Designing a nanobody against a DUF4177 protein

The target is a DUF4177 domain-containing protein from Sphingomonadales, and the sequence shown may be just one domain of it. The binding site spans strands, helices and a loop, mixing aromatic side chains with charged ones.

Target sequence: MSAGKEFLAWDYHFASEGHSVPSPEFLRTKLTEFYEQGWSLVSAVPYTERGQEGFTTGIMHYLDRVIRP

Starting nanobody: EVQLVESGGGLVQAGGSLRLSCVASGINLSLNQMAWYRQPPGNERDWVATIVAEITAYADSVKGRFTVSRDNAKNTLYLQMNSLEPEDTATYYCWDFVHRIWGQGTLVTVSS

Modelled complex:
Amino acid sequence: MSAGKEFLAWDYHFASEGHSVPSPEFLRTKLTEFYEQGWSLVSAVPYTERGQEGFTTGIMHYLDRVIRP
Amino acid sequence: EVQLVESGGGLVQAGGSLRLSCVASGINLSLNQMAWYRQPPGNERDWVATIVAEITAYADSVKGRFTVSRDNAKNTLYLQMNSLEPEDTATYYCWDFVHRIWGQGTLVTVSS
């Protein structure tokens, strides 16, 4: 069996989504949608924009999906 | 050279519809995260909608009225805007998260 993977980065920037803090319901909904399309979460890394020190301003999500022959 | 070019803006009455296009050249949109933003007169750019792979998300103010989609064969991102309101008046921009570039923008004016 030969299995390749494809990778994707999803940037959840809270303010862009109209959120001041991360929304658990939004995250659950979107991660479920990704899962239904075959994506798996590899890593989630919170980040802070310059000038917003002391606050998490987004979460970068790295996902992969198996490519079947 | 990487470019994003928006089009489809114009003057429309409240309740009307428009479809914006964002044509990419020099890059392949594929599954990459792309977004639409808008900048109302005298205000900052606000997020409107995001598409990444097959997944979409929308600002609360446009949910149910706007639909983001893409056509990979045409390397084009779309924004279908229905039930337009005067508050939707803005210059609309597309954004490519991978290459960190904006288009030039297309003006949408919604009259009451």

None of these binders has been made or assayed, so all structures and outcomes are computed predictions. Residues are numbered sequentially along each chain, without an antibody numbering scheme. Every swap is in the binder, and each variant is compared with the parent sequence, meaning the best design so far.

1. Binder Ile55, in CDR2, rests against the target's helical residues Glu33 and Phe34. Where does the Ile55 to Trp variant land relative to the parent sequence? Far below it in predicted binding. No reliable bound structure emerges, and the large indole ring may simply not fit beside the helix.

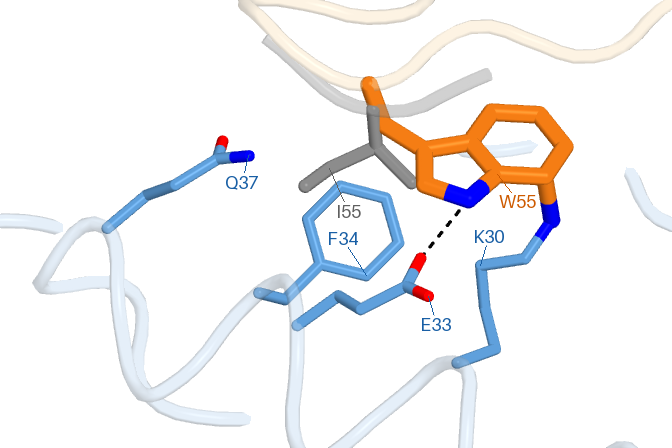
Ile55 to Trp near target Lys30, Glu33, Phe34 and Gln37, with the old side chain gray, the new one orange and target residues blue. Dashes in these pictures mark polar contacts in a single prediction; some don't hold up in repeat predictions, and the text doesn't count them.

2. If the same Ile55 were changed to Asp, would binding suffer? Yes, it is predicted to suffer badly, and the binder's placement becomes uncertain. A carboxylate would probably be repelled by target Glu33 and make a poor partner for the ring of Phe34.

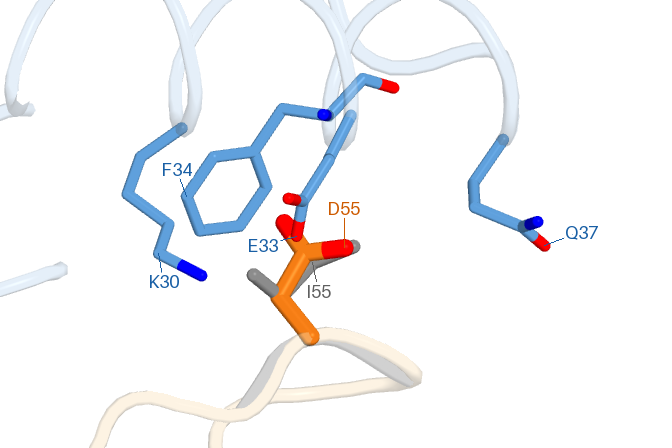
Ile55 to Asp, overlaid on the earlier design's pose, near target Lys30, Glu33, Phe34 and Gln37.

3. This variant combines Ile55 to Leu with Thr50 to Asp, at a CDR2 position with no lasting target contact. Is it a stronger binder than the parent sequence, or a weaker one? Neither; predicted binding is about equal. Leu55 keeps the contacts with target Glu33 and Phe34 and adds Lys30, while Asp50 sits near the like-charged target Glu17. A gain and a penalty may cancel, or both may be negligible.

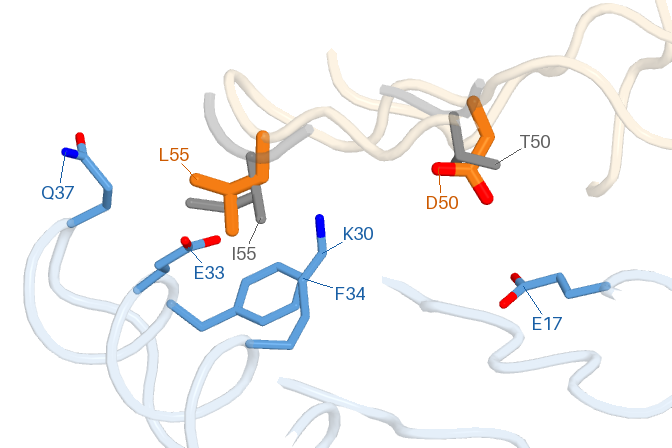
Ile55 to Leu and Thr50 to Asp, with target Glu17, Lys30, Glu33, Phe34 and Gln37.

4. Binder Ala53, in CDR2, touches Trp39 in a target loop. Does Ala53 to Gly, together with Ile55 to Leu, make the binder stickier? No, it is predicted to be much less sticky, with no dependable docked arrangement. Glycine removes a methyl group and may loosen CDR2, but neither swap is isolated here.

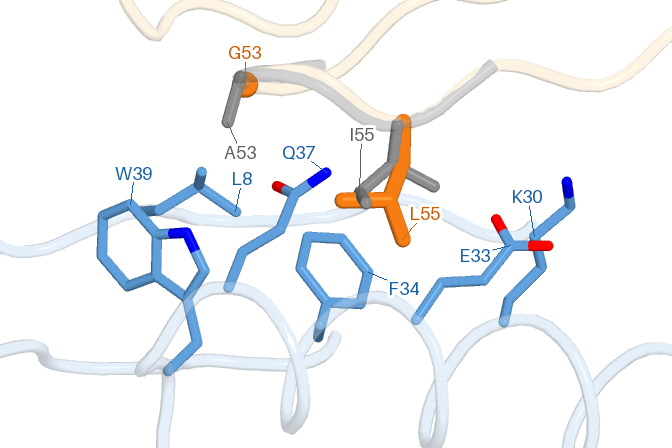
Ile55 to Leu and Ala53 to Gly, with target Leu8, Lys30, Glu33, Phe34, Gln37 and Trp39.

5. Binder Phe97, in CDR3, lies against Asp11 on a target strand. Could Phe97 to Gln, paired with Ile55 to Val, boost affinity? Yes, the prediction is tighter binding, and this variant becomes the parent sequence. Val55 still touches target Glu33 and Phe34, while Gln97 stays against Asp11 and adds a hydrogen bond to it. An amide plausibly suits that carboxylate better than a phenyl ring does, though either swap could supply the gain.

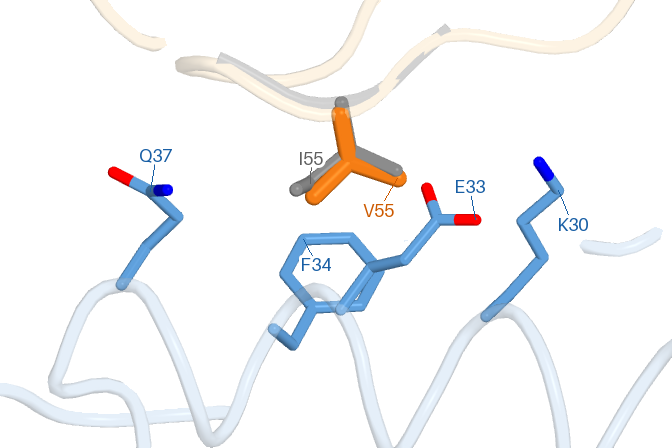
Ile55 to Val, with target Lys30, Glu33, Phe34 and Gln37.

6. Binder Val55 now occupies the spot beside target Glu33 and Phe34. Where does Val55 to Leu land relative to the parent sequence? Far below it, by prediction. Leu55 keeps both contacts and reaches target Gln37, but binder Glu54 loses a hydrogen bond to target Trp39. Leucine may nudge the loop out of place. Since it was tolerated alongside Asp50 and Phe97, its cost seems to depend on the surrounding sequence.

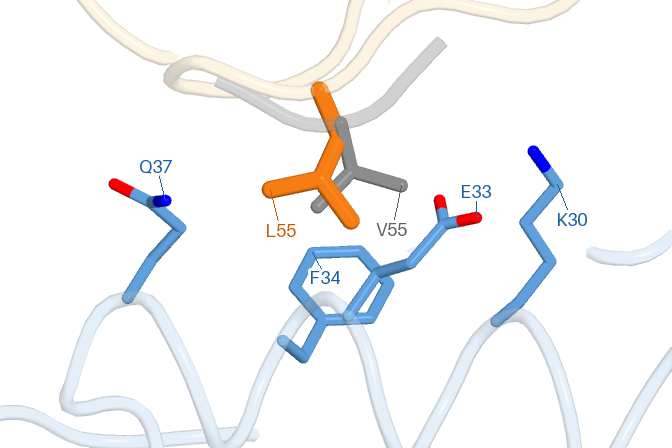
Val55 to Leu, with target Lys30, Glu33, Phe34 and Gln37.

7. Binder Leu29, in CDR1, has no consistent contact with the target. If Leu29 were changed to Ile, would binding suffer? No, it is expected to hold steady. Ile29 makes no regular contact either, so this conservative swap probably leaves the interface alone. The parent sequence keeps Leu29.

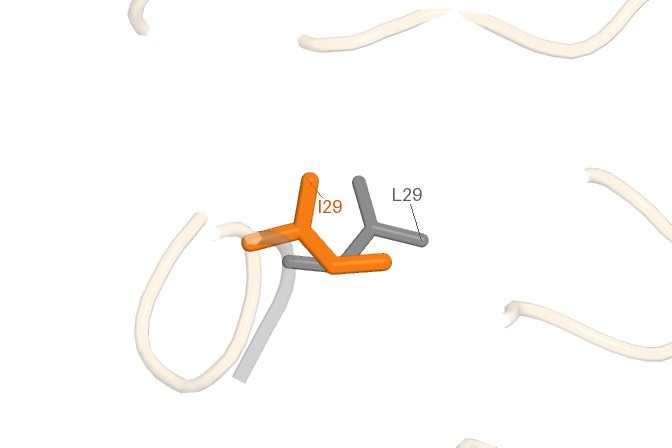
Leu29 to Ile, with no target residue close enough to be drawn.

8. Binder Leu31, in CDR1, sits against target Glu6 and Trp39. Which better describes the Leu31 to Phe variant, a stronger binder or a weaker one? A weaker one, as modelled. Phe31 touches the same two residues, so the contacts do not explain the drop. A rigid ring may fit this space less well.

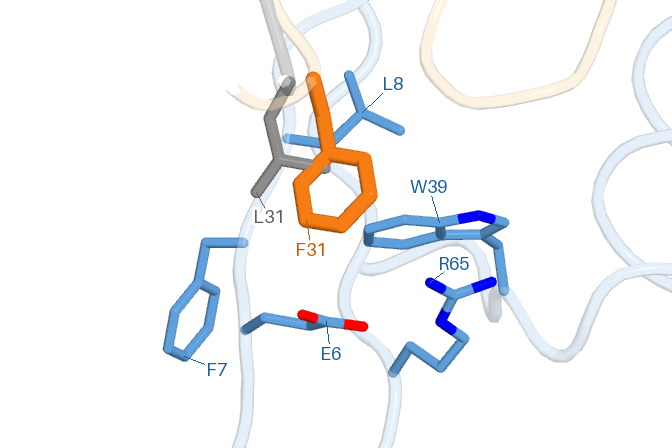
Leu31 to Phe, with target Glu6, Phe7, Leu8, Trp39 and Arg65.

9. Binder Gln33, in CDR1, lies against target Asp11 and hydrogen-bonds to its backbone. Does Gln33 to His make the binder stickier? No, it is computed to be less sticky. His33 preserves both interactions, but binder Leu31 loses touch with target Glu6, and binder Glu54 loses its hydrogen bond to target Trp39. Making the backbone bond with a shorter, stiffer side chain may shift the whole binder.

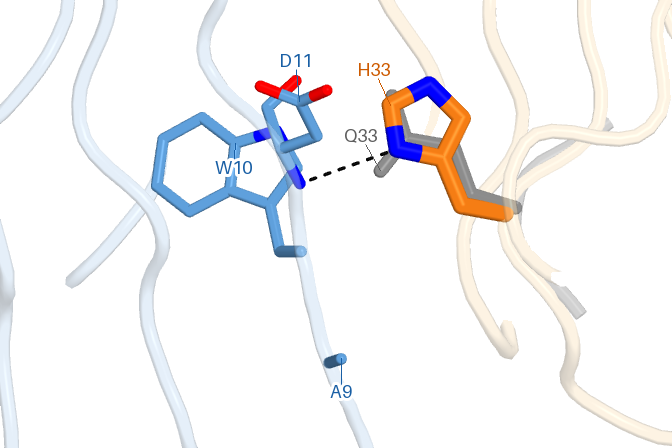
Gln33 to His, with target Ala9, Trp10 and Asp11.

10. Binder Val52, in CDR2, nestles among target Leu8, Trp10 and Phe34. Could Val52 to Tyr boost affinity when combined with Leu31 to Glu, beside target Glu6 and Trp39? No, predicted binding falls steeply, and no convincing complex forms. Tyrosine may overfill the hydrophobic patch, and glutamate may repel target Glu6, but their effects cannot be separated.

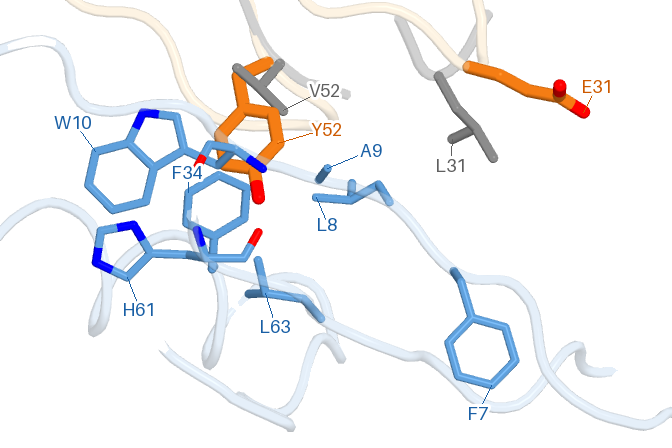
Val52 to Tyr and Leu31 to Glu, overlaid on the earlier design's pose, with target Phe7, Leu8, Ala9, Trp10, Phe34, His61 and Leu63.

11. Binder Ser30, in CDR1, makes no sustained target contact. Where does Ser30 to Arg land relative to the parent sequence? Above it in predicted binding, so the swap is carried forward. Arg30 forms a salt bridge with target Glu6, which apparently outweighs any repulsion from the nearby target Arg65.

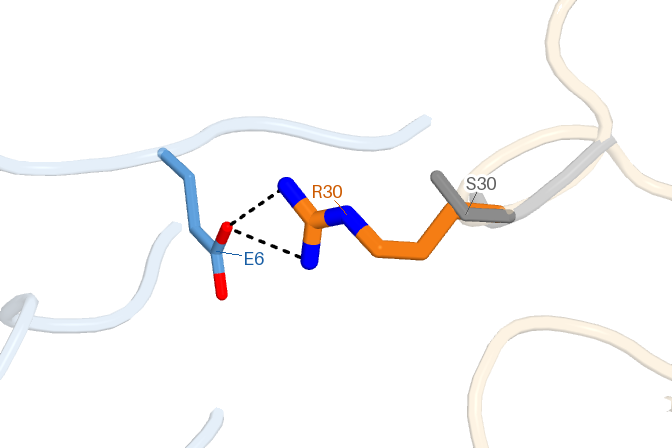
Ser30 to Arg, with target Glu6.

12. Binder Gln97 hydrogen-bonds to target Asp11. If Gln97 were changed to Arg, would binding suffer? No, it is predicted to stay about level. Arg97 lies against Asp11 and forms a salt bridge with it, perhaps just trading one useful polar interaction for another. Gln97 stays in the parent sequence.

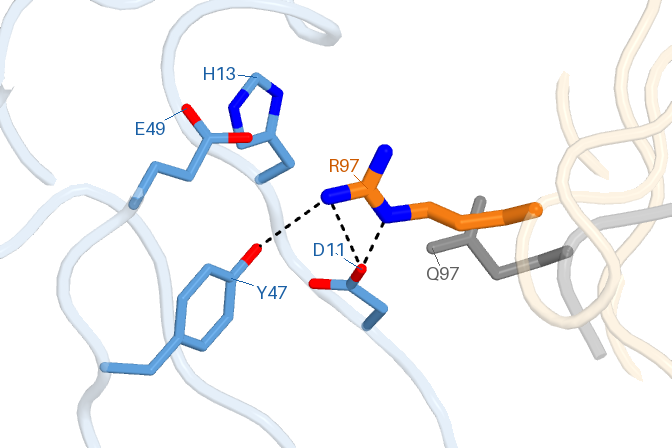
Gln97 to Arg, with target Asp11, His13, Tyr47 and Glu49.

13. Binder Gln33 still holds the backbone of target Asp11. Is the Gln33 to Ala variant a stronger binder or a weaker one? A far weaker one, according to the prediction, with no trustworthy binding position. Alanine's side chain cannot hydrogen-bond, which suggests that the link to this strand anchors the complex.

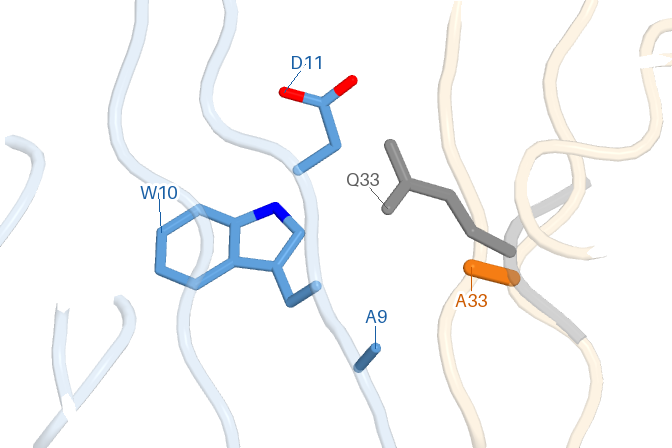
Gln33 to Ala, with target Ala9, Trp10 and Asp11.

14. Binder Ala57, in CDR2, touches Phe26 on a target helix. Does Ala57 to Met make the binder stickier? Yes, it is predicted to be stickier, and Met57 joins the parent sequence. It keeps the Phe26 contact and also reaches target Trp10 and Lys30. The long, flexible, nonpolar side chain probably fills space that alanine leaves empty.

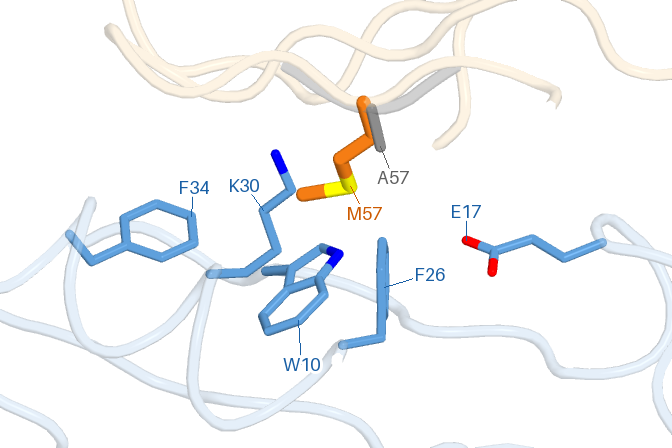
Ala57 to Met, with target Trp10, Glu17, Phe26, Lys30 and Phe34.

15. Binder Arg30 pairs with target Glu6 and lies near target Arg65. Could Arg30 to Lys boost affinity? No, predicted binding is about the same, and Arg30 is retained. Lys30 only grazes Glu6, so a nearby positive charge may matter more than a well-formed salt bridge.

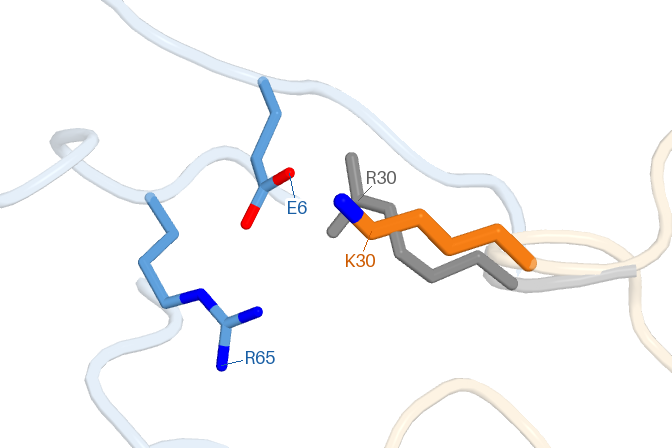
Arg30 to Lys, with target Glu6 and Arg65.

16. Binder Val52 remains among target Leu8, Trp10 and Phe34. Where does Val52 to Asn land relative to the parent sequence? Far below it in predicted binding, with no credible bound arrangement. Asparagine is close to valine in size, so the likely problem is burying a polar amide among nonpolar side chains.

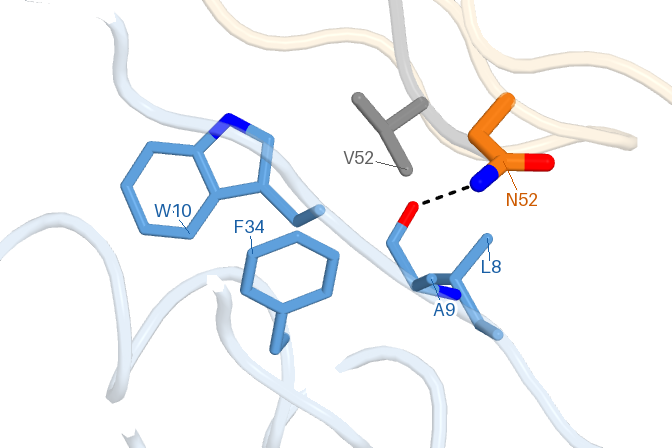
Val52 to Asn, with target Leu8, Ala9, Trp10 and Phe34.

The best design overall is variant 14, which carries Ser30 to Arg, Ile55 to Val, Ala57 to Met and Phe97 to Gln. It is predicted to bind far better than the starting nanobody, although confidence in its modelled interface is only moderate.

Final nanobody: EVQLVESGGGLVQAGGSLRLSCVASGINLRLNQMAWYRQPPGNERDWVATIVAEVTMYADSVKGRFTVSRDNAKNTLYLQMNSLEPEDTATYYCWDQVHRIWGQGTLVTVSS

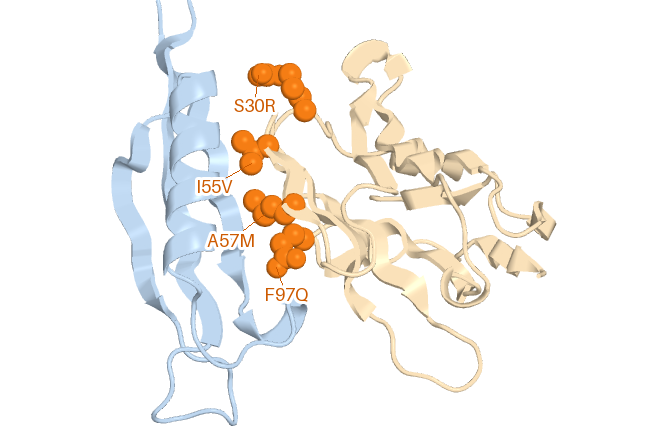
The whole final complex, with the target pale blue, the binder pale orange and the side chains that differ from the start as orange spheres.

For this target, the predictions favor a nonpolar core supplied by CDR2. That means compact Val52 against target Leu8, Trp10 and Phe34, a small branched residue such as Val55 against target Glu33 and Phe34, and the longer Met57 reaching target Trp10, Phe26 and Lys30. Binder Leu31 and Ala53 cover target Trp39.

Around that core, they favor matched polar partners: binder Gln33 for the backbone of target Asp11, Gln or Arg at binder position 97 for the same aspartate, and Arg or Lys at binder position 30 near target Glu6. Binder Glu54, never itself varied, bonds to target Trp39 and Arg65, and two weaker predicted binders lose its Trp39 link.

The predictions argue against Trp or Asp at binder position 55, Asn at 52, Phe at 31, and His or Ala at 33. Leu at 55 is risky. The pairings of Gly53 with Leu55 and Glu31 with Tyr52 are also best avoided, though the blame within each pair is unresolved.